A phenylalanine projects from a helix of the target, Darcynin 1 from Leeia, and the starting design, a 71-residue helical minibinder, gathers hydrophobic side chains around its ring.

Target sequence: MFKHTFFIHLNATPAWLALSRRARSEYIAQQLFPVFARFPAVNVRFFDGEYFSAQVSDIIMLETNDLPSYYALIDAIRDSEVIQKPYFTVAAILPTVESSLESYEAAPAQGQDLLTIPL

Starting binder: SDDVAAIMGRMMAAMNGAKSPEQVREALRRLLGELEEEEEELDEEEAEEARVMMRIIQRIIEELEEAEENQ

Computed backbone of the complex, before any changes:
């Protein structure tokens, strides 16, 4: 259970797209995974956004109860070649709190939960 | 090519399942042992890809050990 969830919206650059699939995978494992491993208080997931958004190629989801760890992780990513080369540009960072069915059922009768609002 | 992506997924799952650097190291050592056994069933090209990933895993373990020694 995590108090904070951050969605980092990324766009791949031409430099990244010029790499082979193997080179991309090895780069991520060699340059990003050591950083993630040093901050186990931050849970990391990756999402491919290319087929669903013209504005975002990839999303990194970071979940944590420890904001100092999140700040340290972001600093390490910013200093990496991912941003400096660059291989990706950051389109947005969206801080959120998770909405759940348990929270929905406990909510007041106002019905303002995101799960009940038609889009 | 799919073997590398699968190994990366296993690495991420191991790291996300851990609550501490010690647990990360333990999970990664377990993954390393699994890959050593699996390597015997791979052709030479696939085995070389696995060995590259295994070296990366070993480096991560070493970095975590160094970080704890400095705390």
């Amino acid at each position: 259970m995590f108090k904070h969830t951050f969605f980092i919206h990324l766009n791949a650059t031409p430099a990244w797209l010029a790499l082979s699939r193997r080179a991309r995978s090895e780069y991520i494992a060699q340059q990003l995974f050591p950083v993630f491993a040093r901050f186990p208080a931050v849970n990391v997931r990756f999402f491919d956004g290319e087929y669903f958004s013209a504005q975002v190629s990839d999303i990194i989801m970071l979940e944590t109860n420890d904001l100092p760890s999140y700040y340290a992780l972001i600093d390490a990513i910013r200093d990496s070649e991912v941003i400096q080369k660059p291989y990706f540009t950051v389109a947005a960072i969206l801080p959120t709190v998770e909405s759940s069915l348990e929270s929905y059922e406990a909510a007041p009768a106002q019905g303002q939960d995101l799960l009940t609002i038609p889009l | 090519s799919d073997d590398v992506a699968a190994i990366m997924g296993r690495m991420m799952a191991a790291m996300n399942g851990a609550k501490s650097p010690e647990q990360v190291r333990e999970a990664l050592r377990r993954l390393l042992g699994e890959l050593e056994e699996e390597e015997e069933e791979l052709d030479e090209e696939e085995a070389e890809e696995a060995r590259v990933m295994m070296r990366i895993i070993q480096r991560i373990i070493e970095e975590l050990e160094e970080a704890e020694e400095n705390q």

That ring is target F33, surrounded by binder M8, M11, M12 and M15 from helix 1 and I60 from helix 3. The structures are predictions, and every binding outcome is computed from them rather than measured. Each variant is compared with the parent sequence, the best design so far, which stays in place unless a variant improves on it.

M8F, M12Y, V52R and E63N together are predicted to be strongly unfavorable. In the parent, both methionines lie against target F33, with M12 also reaching F36, V44 and F46. Rigid rings may crowd this patch, but the variant has no reliable placement to inspect.

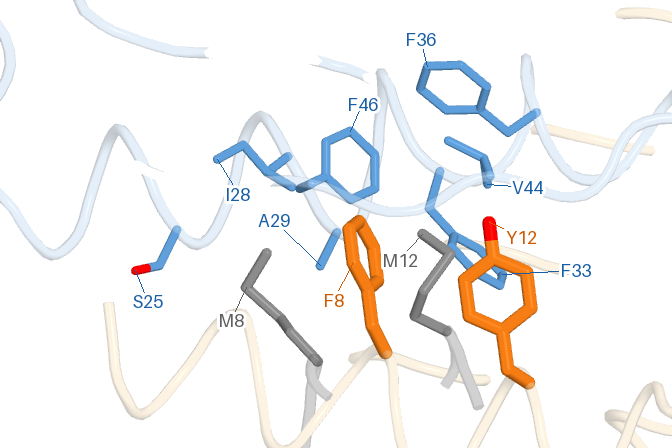
Binder M12Y and M8F near target F33, F36 and F46, with old side chains gray, new ones orange and target residues blue. Only one of the repeated predictions is pictured each time, with dashes for its possible hydrogen bonds; the text follows the consensus of the predictions, so the two can differ.

Swap in N16T and V52W, and the modelled binder ends up far weaker. Parent N16, on helix 1, hydrogen-bonds to the backbone of target V44, while V52, on helix 3, rests against target E26. Threonine may fall short and tryptophan may be too bulky, though no dependable complex emerges.

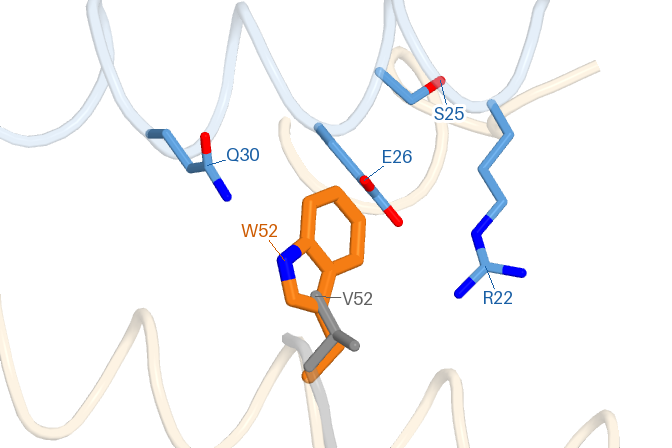
Binder V52W, overlaid on the parent's pose, near target R22, E26 and Q30.

Given M12I, E49N, V52I and I60E, the binder is expected to bind much worse. Its placement becomes uncertain. On helix 3, it loses the charge that paired E49 with target R22, and gains a probably costly carboxylate where I60 covered target F33 and P34.

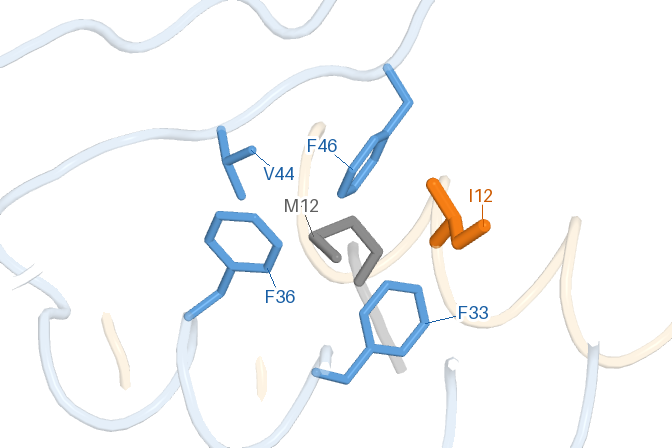
Binder M12I beside target F33, F36, V44 and F46.

Carrying M8L, N16Q, S20V and L64Y, the binder is predicted to attach far less firmly. Parent M8 fits against target S25, I28 and F33, and L64 against target A37 and R38. Both change shape while the hydrogen-bonding amide at binder position 16 moves outward, and without a credible complex I cannot separate these effects.

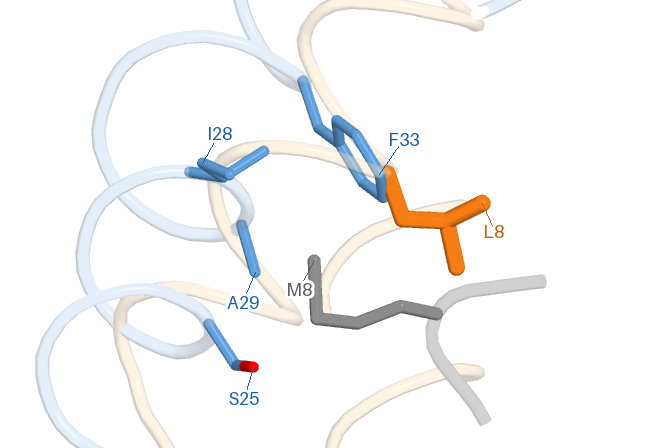
Binder M8L, superposed on the parent's pose, near target S25, I28 and F33.

Against the parent sequence, N16V and L64K are predicted to leave a much poorer binder. No bound arrangement is convincing. Valine's side chain cannot hydrogen-bond to target V44, and lysine may be repelled by target R38.

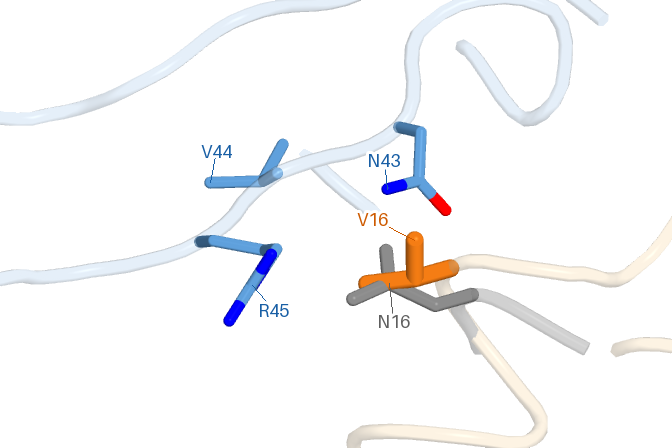
Binder N16V, placed in the parent's pose, beside target N43, V44 and R45.

M11K, K19V, V52L and I60V are computed to be very unfavorable. Parent M11 and I60 both contact target F33, so charging one and shortening the other could uncover the ring, although the new contacts remain uncertain.

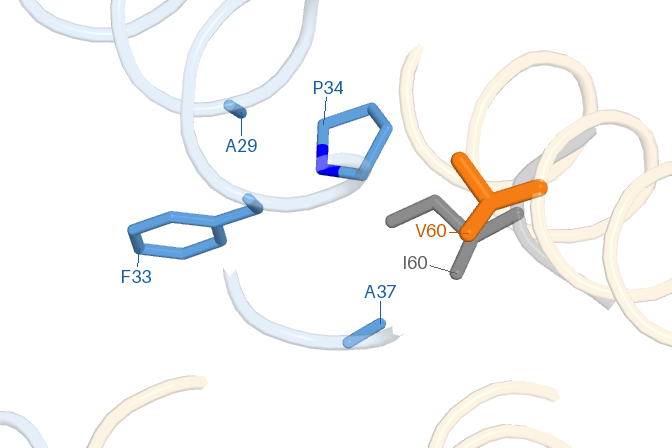
Binder I60V, overlaid on the parent's pose, near target F33 and P34.

Swap in M12L and R59S, and the predicted binder ends up stronger. L12 keeps target F33, V44 and F46 while giving up F36, and binder position 59 has no lasting contact before or after. Leucine may fill the site with less flexibility to lose, but the contacts do not explain the gain. Both substitutions are carried forward.

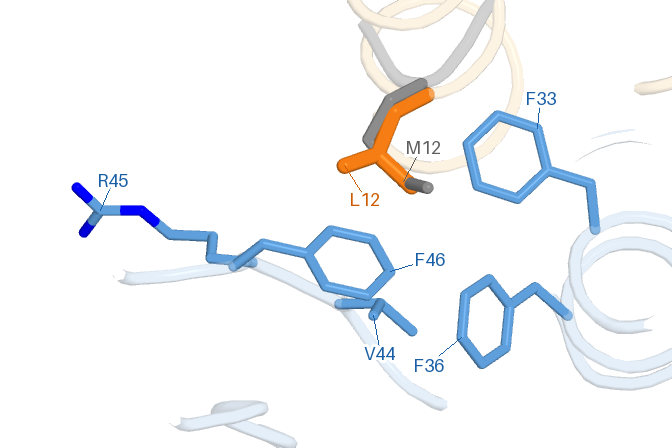
Binder M12L among target F33, F36, V44 and F46.

With M8L and M53N, the binder is expected to bind much worse. L8 keeps target I28 but trades S25 and F33 for A29 and F52, and N53 loses methionine's light contact with target E26 and A29. Binder V4 picks up target S25 and E26, while binder E49 and V52 lose their partners, suggesting that this end of the interface seats less well.

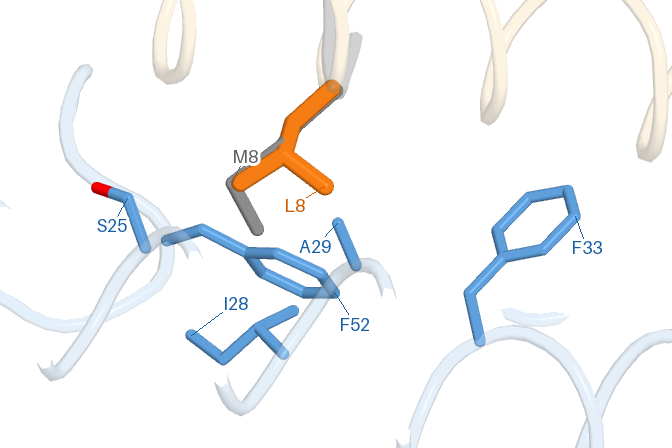
Binder M8L with target I28, A29, F33 and F52.

Carrying M8F, E48H, I60L and L64F, the modelled binder attaches far less firmly. It finds no trustworthy placement. Parent E48 forms a salt bridge with target R22 that histidine cannot replace, and the other substitutions may spoil the fit around target F33 and A37.

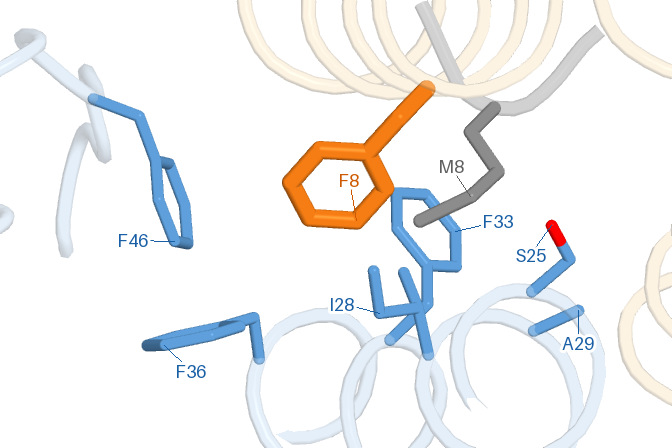
Binder M8F near target I28, F33, F36 and F46.

E40P and I61V are predicted to leave binding about unchanged. Neither position steadily contacts the target in either design, which may explain why even a proline in helix 2 is tolerated. Binder E49 loses target R22 at little apparent cost, and the parent sequence stays.

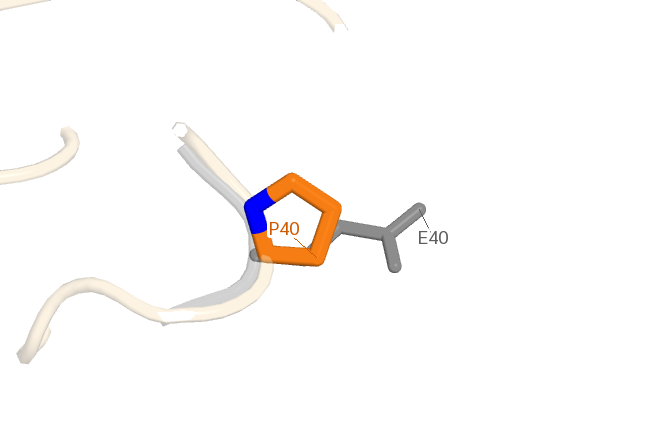
Binder E40P, with no target residue near enough to draw.

M15W with I60G is computed to be unfavorable. Where M15 lay on target F33 and A37, tryptophan reaches F33, F36, V44 and F46 and hydrogen-bonds to the V44 backbone. G60 gives up target F33 and P34 and only grazes A29 and Q30. The binder shifts, with M8 losing target F33 and N16 losing its hydrogen bond, so the new contacts seem to come at the expense of better ones.

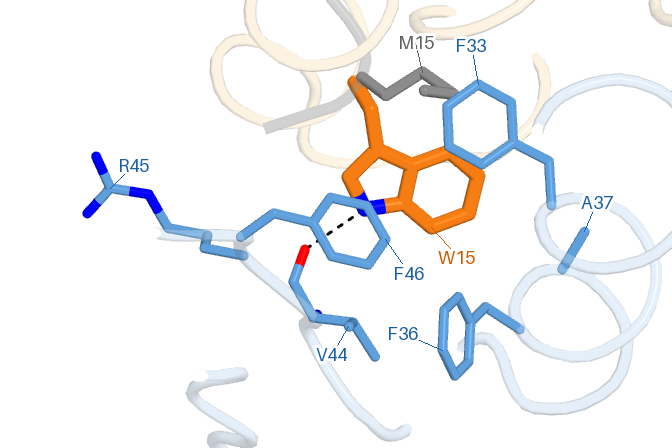
Binder M15W near target F33, F36, V44 and F46, with the old binder overlaid on the new pose.

Swap in S1A, D2N, M11E and L12K, and the binder ends up far weaker in the prediction. No reliable complex results. The first two positions have little or no target contact, so I suspect the charges replacing M11 and L12 against target F33.

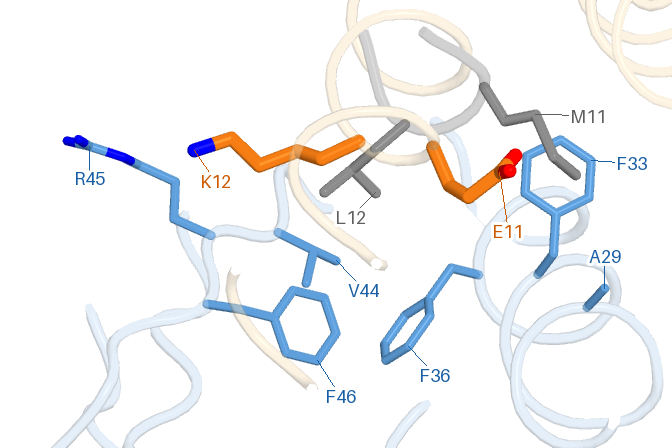
Binder L12K and M11E beside target F33, F36 and F46.

Given N16G, S20E, V24F and I56Q, the binder is expected to bind much worse. Glycine removes the side chain that bonds to target V44, glutamine puts a polar group where I56 met target A29 and Q30, and phenylalanine adds bulk where V24 skimmed target A37 and P40. With the binding geometry unresolved, any could contribute.

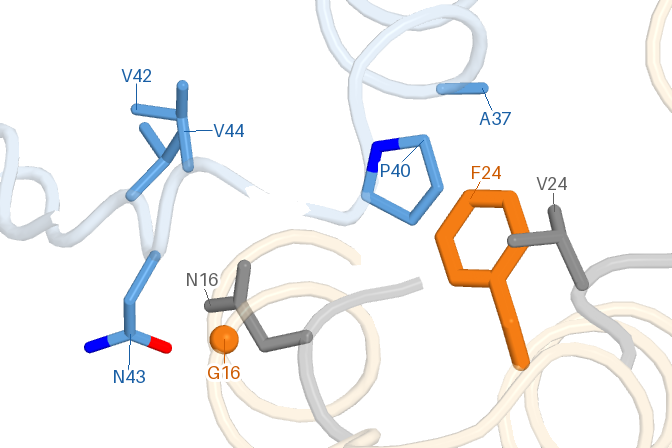
Binder N16G and V24F near target A37, P40, N43 and V44.

Carrying S1E and L64M, the binder is predicted to attach less firmly. Its first residue still only brushes the target, whereas M64 keeps target A37 but loses R38. Leucine's branched shape may suit that spot better.

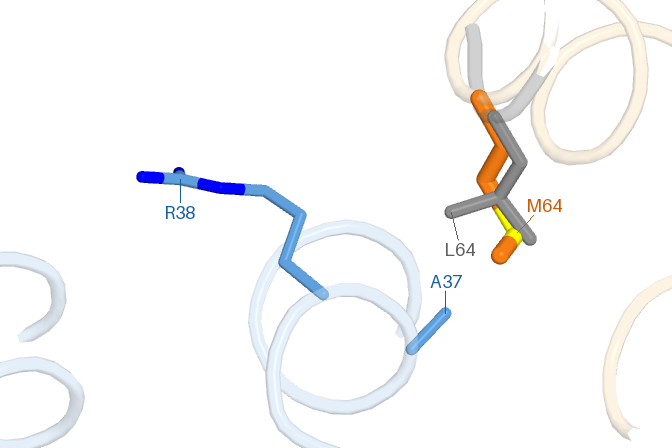
Binder L64M beside target A37 and R38.

Against the parent sequence, M15I, P21Q, M53L and A67L are predicted to make a better binder. I15 adds target F36 to F33 and A37. Q21, on helix 2, keeps target P40 and hydrogen-bonds to the R38 backbone, while L53 remains marginal. L67 reaches target R38, which alanine did not, and binder E63 gains a salt bridge to the same arginine. Fuller engagement of F36 and R38 plausibly explains the gain, and all four substitutions are carried forward.

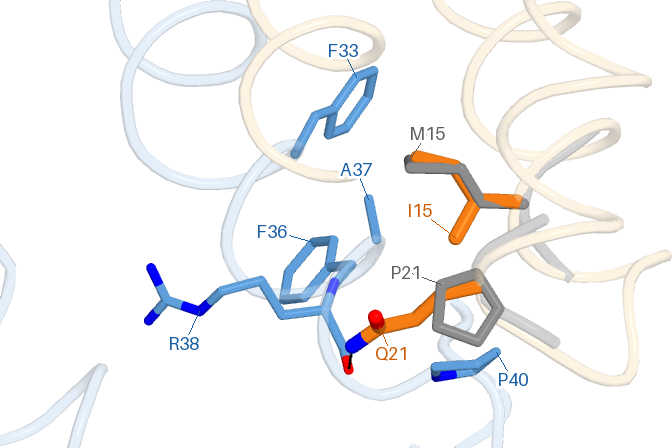
Binder M15I and P21Q with target F33, F36, R38 and P40.

M8A with V52S is computed to be strongly unfavorable. The binder's position becomes uncertain. Both side chains shrink, probably leaving gaps where M8 covered target S25, I28 and F33 and V52 met target E26.

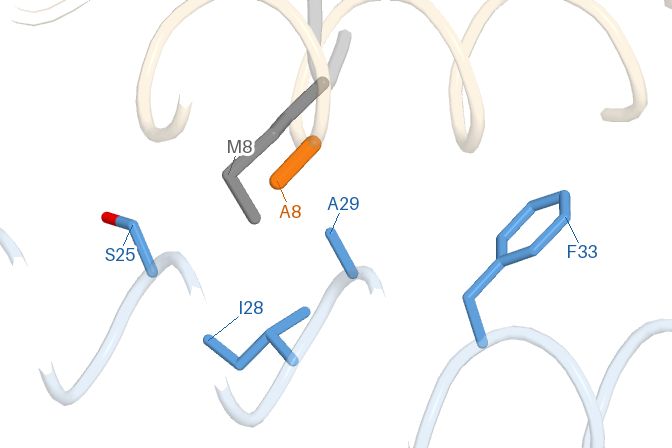
Binder M8A near target S25, I28 and F33.

Swap in M8A, I15M, E40P and E69A, and the modelled binder ends up far weaker. It cannot be placed convincingly. Parent E40 and E69 make no persistent target contact, so the likelier causes are truncating M8 beside target F33 and giving up the isoleucine that reaches target F36.

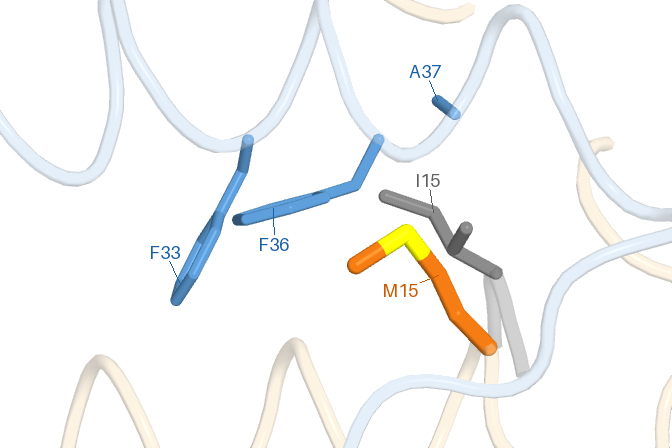
Binder I15M beside target F33, F36 and A37.

Given V52L, I60L, E63R and L67F, the binder is expected to bind much worse. L52 loosens on target E26, and L60 keeps target P34 but loses F33. R63 exchanges the salt bridge with target R38 for contact with P34 and a hydrogen bond to the Q30 backbone, while F67 still meets target R38. The lost packing and charge pairing seem to outweigh what is gained.

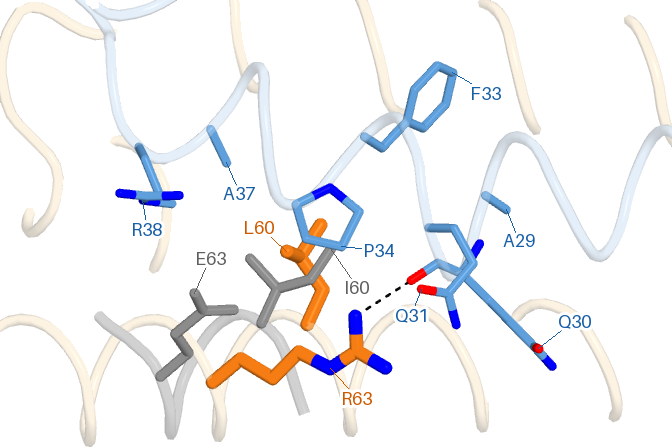
Binder I60L and E63R near target Q30, F33, P34 and R38.

The best design overall carries M12L, M15I, P21Q, M53L, R59S and A67L. Its interface is confidently modelled, and it is predicted to bind better than the start.

Final binder: SDDVAAIMGRMLAAINGAKSQEQVREALRRLLGELEEEEEELDEEEAEEARVLMRIIQSIIEELEELEENQ

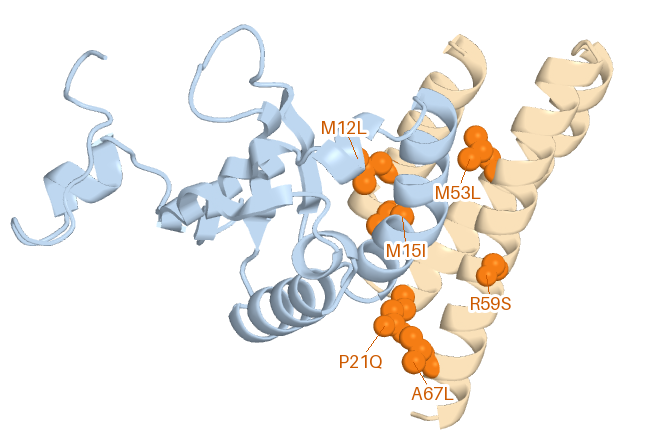
The final complex, with the target pale blue, the binder pale orange and side chains that differ from the start as orange spheres.

Because substitutions always come in groups, preferences at single positions are inferences. The predictions favor a close aliphatic shell around target F33 and its neighbors F36 and F46, supplied by binder M8, M11, L12, I15 and I60, with V52 and I56 continuing along the target helix. At the rim they favor amides that reach target backbone, binder N16 to V44 and binder Q21 to R38. Target R38 also appears to want a carboxylate for its charge and nonpolar packing alongside it, from binder E63, L64 and L67. The predictions argue against adding charges or aromatic rings to the shell, shortening its side chains, or replacing binder M8, N16 or I60, since every variant that alters one of these fares worse.